# Refining a minibinder against a Streptomyces DUF4142 protein

The target, a DUF4142 domain-containing protein from Streptomyces (possibly one domain of it): MRMNRPCGAAVATMALAVAGVTVPATAAAPVTGPDVTFLKTIHQGNLAEIATAKDAQEHTTSACVKQAANMFVRDHTEFDAQVMALARSESITLPSTAAAAQQKQLTKLKSLHGKRVYNRVWLRDQDTSHRQALALIDKEVSSGKDTEIRAIAQAARPTVAKHLQAVSGGICPLNFPRDAEGVDGGA

The starting design, a 64-residue minibinder: QIDDENLTDDDILSLYLAEFFDTSDVSADDDLKSEAFAEKFSAYLKKQGVNKFTLSEVYKFLKK

Structure prediction before any mutation:
């Protein structure tokens, strides 16, 4: 139904806008507003979680932290692949880096390599970041307008909640043996 | 595993460094190995009542 096409005369001149129009690559902004903000923010969160978990994979002395880190790298990589695929399909440009505050937290952790407090600070920071992620997810699920972005948020919620349980209160409650709490490690 | 009653100087500095990072006085762009950062962290320690470390000791800790 072509209701606003009187005599194409209006568009007739479009042939002429041809040259000036080198269209649209820069003008493709089909989805805006709070849903887009969620998608960009959660992507930056994934970048930060992956980098922070990879740091622990290399530097932690705790078997429990290492297992949580392995789970976080795997799950956040998978989650972010879904975020990136949706962003591409909706022509949304994602930030290329974690937020400055997230970068500061990683720099803090790197400054603690080899220090006894590394594992405690890592666990506490992960508790905080996963609580923030759940809050963002819950807000998108409850008040988002974009069906596909809300669906990604809803699908991710069980995984993020599981991650929070793994680090809740700065404790590693995963049911894995720990050297310090193991059979002969009881120091 | 850290025993809070038996903290070493390295543990004390590490704990205060982590707390200092959470303040607005530290930015993502700070160079932790710079003398400027050591001066800021040393001032923070004194503000917290931790007076046993010289600036040289703080700087040496940060360069590790």
């Amino acid at each position: 139904m072509r209701m606003n096409r009187p005599c194409g005369a209006a568009v007739a001149t479009m042939a002429l806008a041809v040259a000036g129009v080198t269209v649209p690559a820069t003008a493709a902004a089909p989805v805006t507003g709070p849903d887009v903000t969620f998608l960009k923010t959660i992507h930056q969160g994934n970048l930060a979680e992956i980098a922070t978990a990879k740091d622990a994979q290399e530097h932690t002395t705790s078997a429990c932290v290492k297992q949580a880190a392995n789970m976080f790298v795997r799950d956040h990589t998978e989650f972010d692949a879904q975020v990136m695929a949706l962003a591409r399909s909706e022509s949304i440009t994602l930030p290329s880096t974690a937020a400055a505050a997230q970068q500061k937290q990683l720099t803090k952790l790197k400054s603690l390599h080899g220090k006894r407090v590394y594992n405690r600070v890592w666990l506490r920071d992960q508790d905080t970041s996963h609580r923030q992620a759940l809050a963002l997810i819950d807000k998108e699920v409850s008040s988002g307008k974009d069906t596909e972005i809300r669906a990604i948020a809803q699908a991710a919620r069980p995984t993020v909640a599981k991650h929070l349980q793994a680090v809740s209160g700065g404790i590693c409650p995963l049911n894995f043996p720990r050297d310090a709490e193991g059979v002969d490690g009881g120091a | 595993q850290i025993d809070d009653e038996n903290l070493t100087d390295d543990d004390i500095l590490s704990l205060y460094l982590a707390e200092f990072f959470d303040t607005s006085d530290v930015s993502a762009d700070d160079d932790l190995k710079s003398e400027a950062f050591a001066e800021k962290f040393s001032a923070y320690l004194k503000k917290q009542g931790v007076n046993k470390f010289t600036l040289s000791e703080v700087y040496k800790f940060l360069k590790k």

The site is a mostly helical stretch of the target, from A100 to R124, so residues numbered 100 or higher are the target's and all others the binder's. It is rich in positive charge: the binder's D10, D11 and D22 initially form salt bridges with K115, R116 and the K108/R124 pair, respectively. All structures and binding effects here are computed predictions, not measurements. Each trial is compared with the reference, the best design so far, which is at first the starting design.

## 1. I2F/F21W/L32Y

I2F/F21W/L32Y scores far below the reference. In the starting design, I2 lies against the target's R116 and V117, F21 against K104, T107 and K108, and L32 against T107 and S111. The variant enlarges all three side chains and cannot be placed reliably, so no new contacts are available to explain the loss.

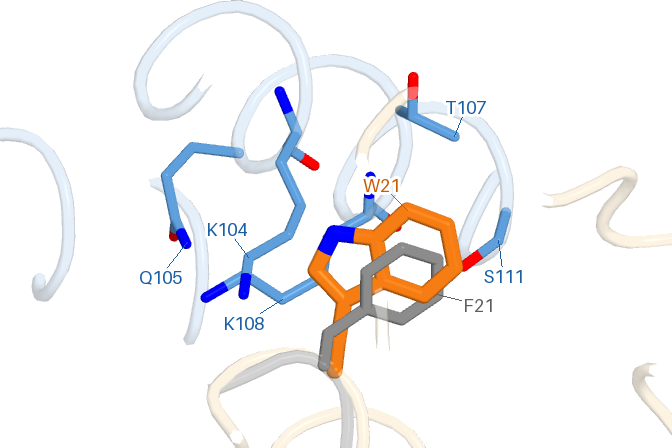
F21W overlaid on the earlier pose near K104, T107, K108 and S111, with the old side chain gray, the new one orange and target residues blue. Only one of the repeated predictions is pictured each time, with dashes for its possible hydrogen bonds; a bond that most other predictions lack is treated as absent in the text.

## 2. L32Y/F61Y

With L32Y/F61Y, predicted affinity increases greatly. The loop residue Y32 keeps leucine's packing on T107 and S111 and adds a hydrogen bond to the target's K110 backbone. Y61, in helix 4, rests on K115 as phenylalanine did. Elsewhere, F21 trades side-chain packing on K104 for S111, and S24 gains a backbone hydrogen bond to K104. Neither edit is isolated, and both enter the new reference.

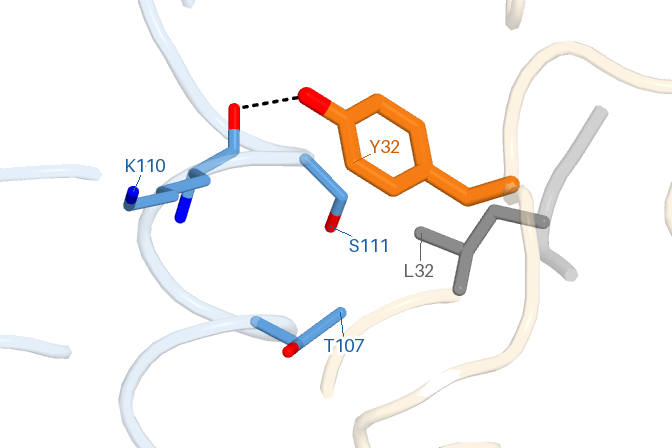
L32Y beside target T107, K110 and S111.

## 3. A18D/A28E

A18D/A28E is predicted to weaken binding severely. A18, in helix 2, fits against K108 and V121, while the loop residue A28 sits on Q103 and K104 and makes a backbone hydrogen bond to T107. No dependable pose remains. Despite the nearby lysines, one or both spots may be too close-fitting for a carboxylate.

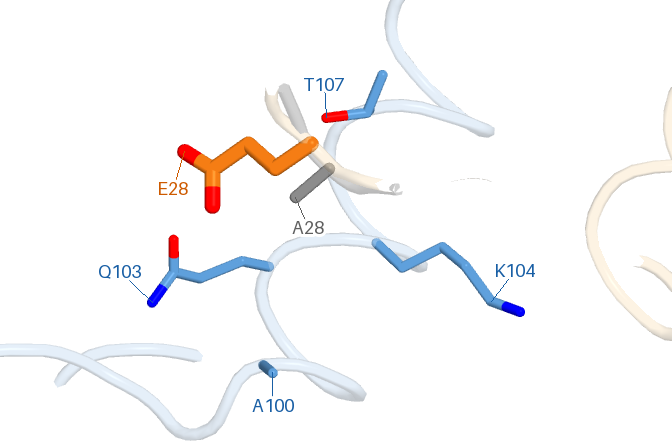
A28E overlaid on the earlier pose, with target A100, Q103, K104 and T107.

## 4. F21L/A28P/D30N

For F21L/A28P/D30N, the predicted effect is strongly negative. The binder's placement becomes uncertain. Leucine removes the ring that covers T107, K108 and S111, and proline constrains the loop and removes a backbone NH where A28 bonds to T107. Either could matter more than D30, which only grazes T107.

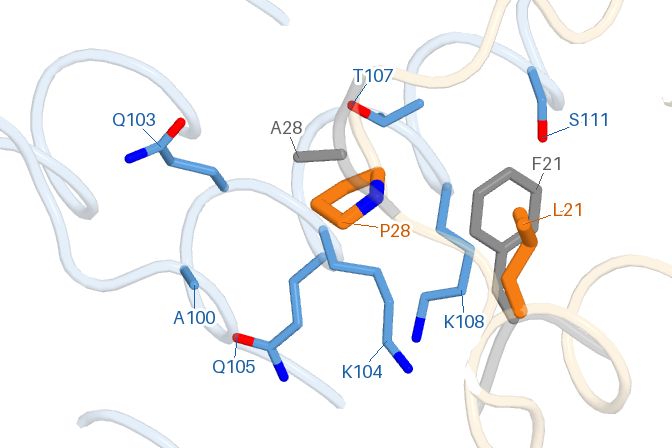
F21L and A28P overlaid on the earlier pose, near target Q103, K104, T107, K108 and S111.

## 5. I2F/F21W/D30E

I2F/F21W/D30E scores above the reference. W21 retains phenylalanine's contacts, extends its packing to K104 and hydrogen-bonds to S111, as suits a broader ring bearing an NH. V26 and Y61 gain backbone hydrogen bonds to K104 and K115. F2 gives up isoleucine's contacts with R116, V117 and R120, and E30 stays peripheral, making W21 the likeliest contributor.

All three edits are carried forward. The reference now contains every edit from trial 1, plus F61Y and D30E, which suggests that their effects depend on context.

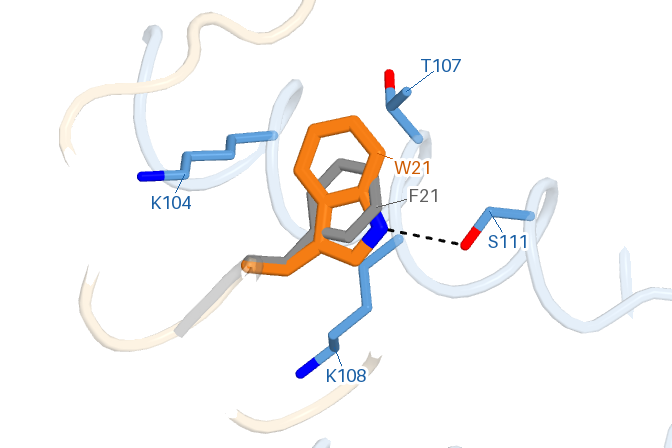
F21W among target K104, T107, K108 and S111.

## 6. D11E/D22N

Predicted affinity decreases sharply with D11E/D22N. Both edits alter salt bridges from helix 2: glutamate lengthens the partner of R116, and asparagine removes the charge shared by K108 and R124. The model finds no convincing pose, and either change could be responsible.

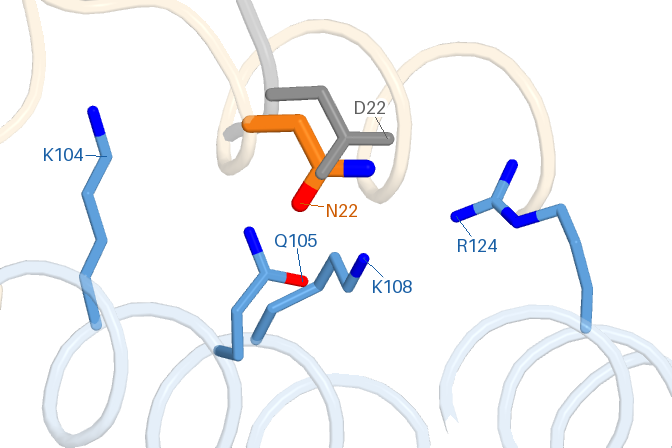
D22N overlaid on the earlier pose, with target K104, Q105, K108 and R124.

## 7. D11E/K64R

D11E/K64R falls far below the reference in score. Both edits preserve charge, yet the binding position is again unresolved. The terminal K64 only brushes K115, so suspicion falls on D11E, shared with trial 6. The bridge to R116 may need aspartate's shorter reach.

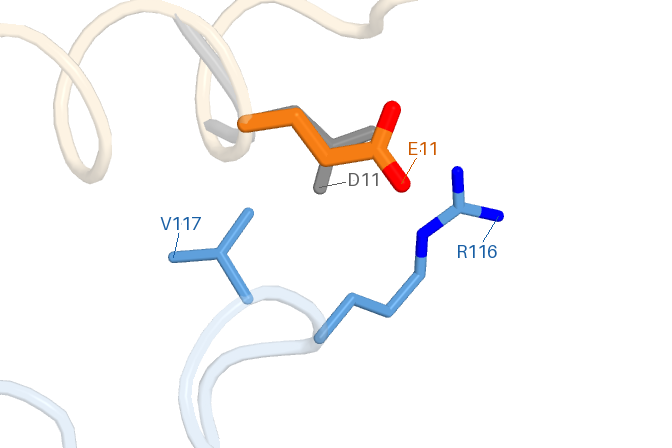
D11E overlaid on the earlier pose beside target R116 and V117.

## 8. D4A/N6V/D25N

D4A/N6V/D25N has a large negative predicted effect. In helix 1, position 4 has no persistent target contact before or after, and V6 gains a backbone hydrogen bond to R116. Position 25 stays at the fringe of K104, while Y61 loses its backbone bond to K115. These small shifts hardly explain the drop, though removing two acids may lessen attraction to this basic site.

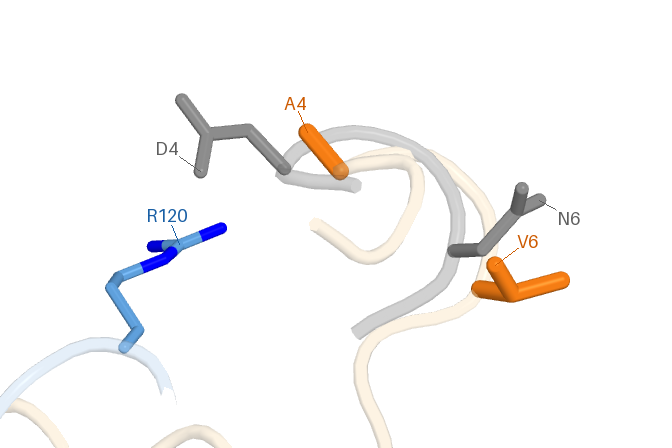
N6V and D4A, shown with target R120.

## 9. S24T/E30D/Y32A

S24T/E30D/Y32A is predicted to weaken binding greatly. No reliable complex emerges. Alanine removes the ring spanning T107, K110 and S111, the most evident loss. Threonine also adds a branch where S24 makes its backbone bond to K104, whereas E30D merely restores the starting residue.

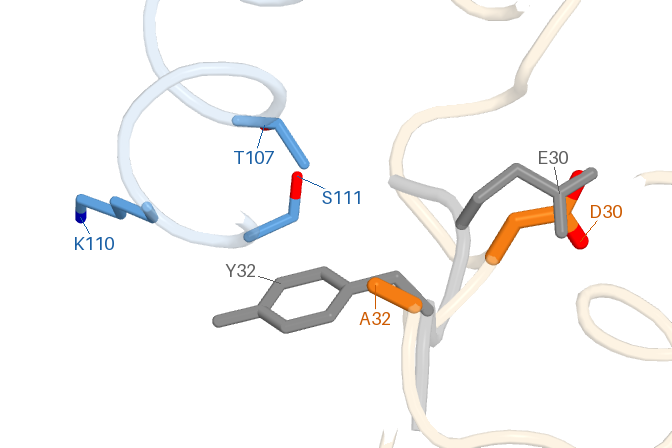
Y32A and E30D overlaid on the earlier pose, with target T107, K110 and S111.

## 10. W21F/V26K/Y32L

Under W21F/V26K/Y32L, predicted affinity decreases markedly. F21 loses both packing and hydrogen bonding with S111, while L32 keeps only S111 and no longer reaches T107 or K110. K26 brings a positive charge near K104 and loses valine's backbone bond to it. A regained bridge between D10 and K115 does not appear to compensate.

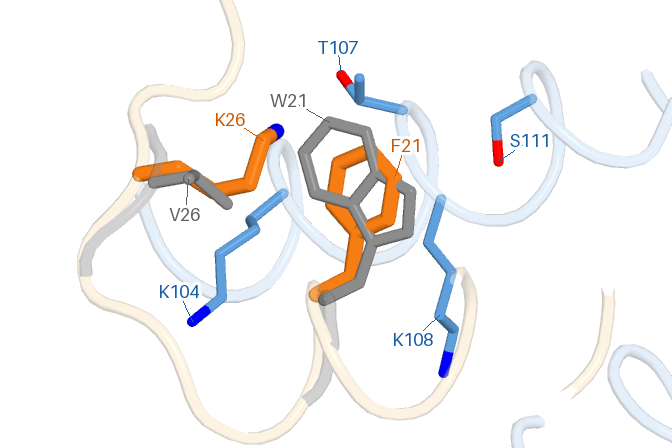
W21F and V26K near target K104, T107, K108 and S111.

## 11. F2D/Y32F/Y61F

F2D/Y32F/Y61F scores about level with the reference, which is retained. F32 loses the hydrogen bond to K110 but still covers T107, K110 and S111. F61 keeps both packing and backbone bonding with K115, and position 2 remains without lasting contact. Unless the edits offset one another, the rings seem to matter more than their hydroxyls.

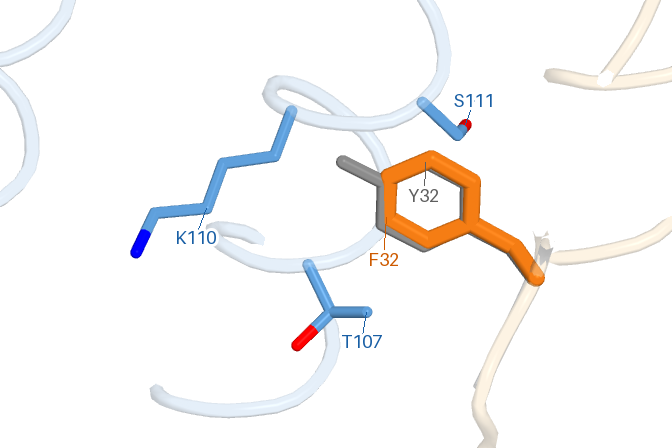
Y32F with target T107, K110 and S111, the old binder overlaid on the new pose.

## 12. L15D/D22S/K64Y

The predicted effect of L15D/D22S/K64Y is heavily negative. Aspartate replaces the leucine resting on V117, serine cannot form D22's salt bridges to K108 and R124, and tyrosine adds bulk at the edge of K115. Without a trustworthy pose, these costs cannot be separated.

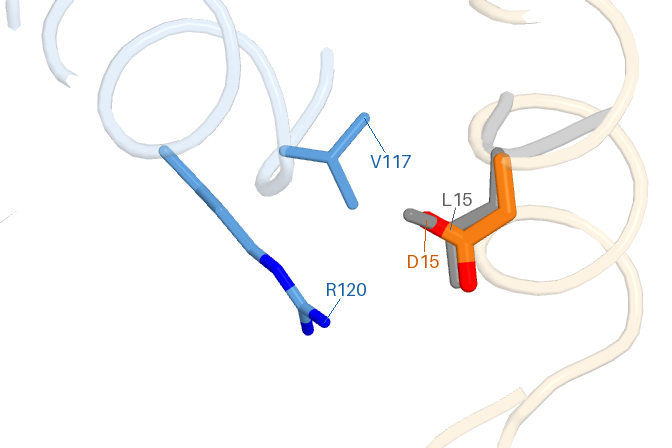
L15D overlaid on the earlier pose beside target V117 and R120.

## 13. L17I/D22Q/A28L

L17I/D22Q/A28L scores far below the reference. Its position on the target is ill defined, as with both earlier variants that neutralize D22. Leucine may also crowd A28's place against Q103 and K104. L17 touches S111 and L112 only lightly, but branched isoleucine could disturb helix 2.

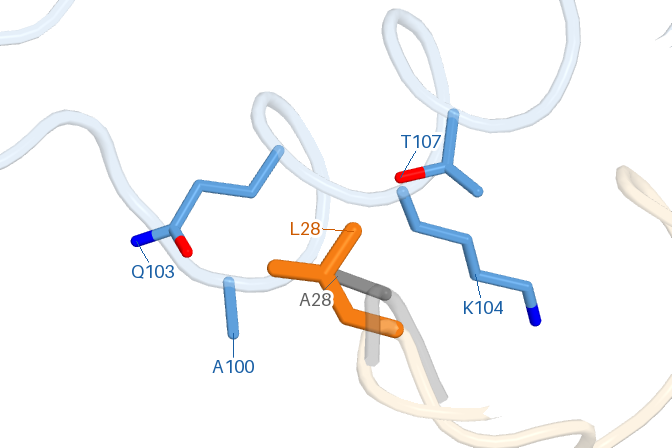
A28L overlaid on the earlier pose, with target A100, Q103, K104 and T107.

## 14. N6Y/L15E/A28V

A large decrease in predicted affinity follows N6Y/L15E/A28V. E15 still lies on V117 and adds a salt bridge to R120, while Y6 loses a faint contact with R116. V28 reaches A100 but loses the backbone bond to T107. W21 no longer packs on S111, and Y32 loses K110. The extra bulk at 28 may shift the loop and these neighboring rings.

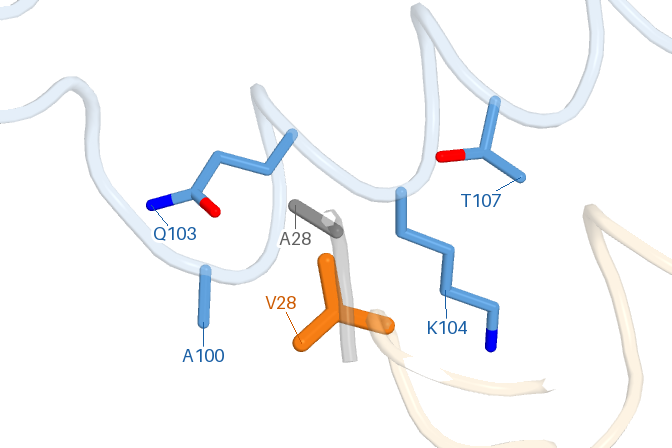
A28V against target A100, Q103, K104 and T107.

## 15. D25W/Y32S

D25W/Y32S is predicted to weaken binding drastically. Tryptophan replaces an acid at the margin of K104, and serine offers a hydroxyl but no ring to cover T107, K110 and S111. As with the variant carrying A32, no credible pose results, consistent with a need for bulk here.

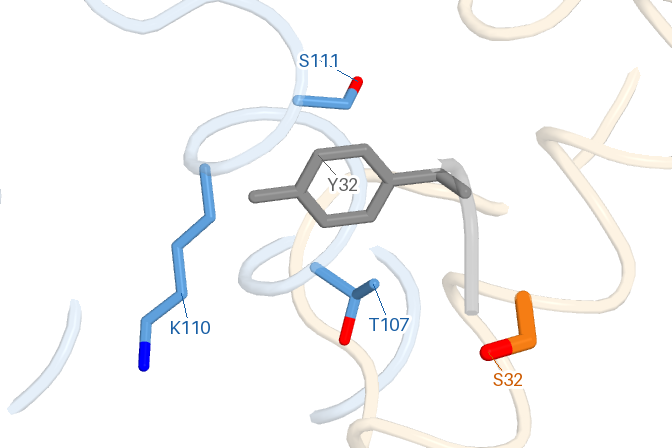
Y32S overlaid on the earlier pose, with target T107, K110 and S111.

## What the predictions favor

The best design is that of trial 5. It carries I2F/F21W/D30E/L32Y/F61Y, has a confidently modelled interface and scores far above the start.

Its sequence: QFDDENLTDDDILSLYLAEFWDTSDVSADEDYKSEAFAEKFSAYLKKQGVNKFTLSEVYKYLKK

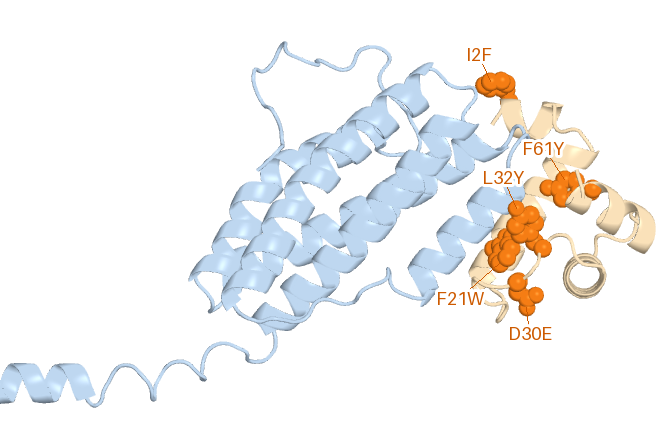
The final complex, with the target pale blue, the binder pale orange and side chains that differ from the start as orange spheres.

The predictions favor aromatic cover for the target's helix from K104 to S111: tryptophan at binder position 21, and tyrosine or phenylalanine at 32. Either of the latter rings also suits position 61, against K115. Aspartates at 11 and 22 pair with R116 and K108/R124. S14 and L15 meet V117, and the small A18 meets V121. The loop fastens to K104 and T107 through backbone hydrogen bonds at S24, V26 and A28, whereas positions 2 and 30 make little contact.

Because edits always come in groups, the cautions are inferences. The predictions argue against shrinking the rings at 21 or 32, neutralizing D22, lengthening D11, enlarging A28, or putting acids at 15 or 18. Even on this basic surface, an extra salt bridge does not appear to repay lost aromatic packing and backbone hydrogen bonds.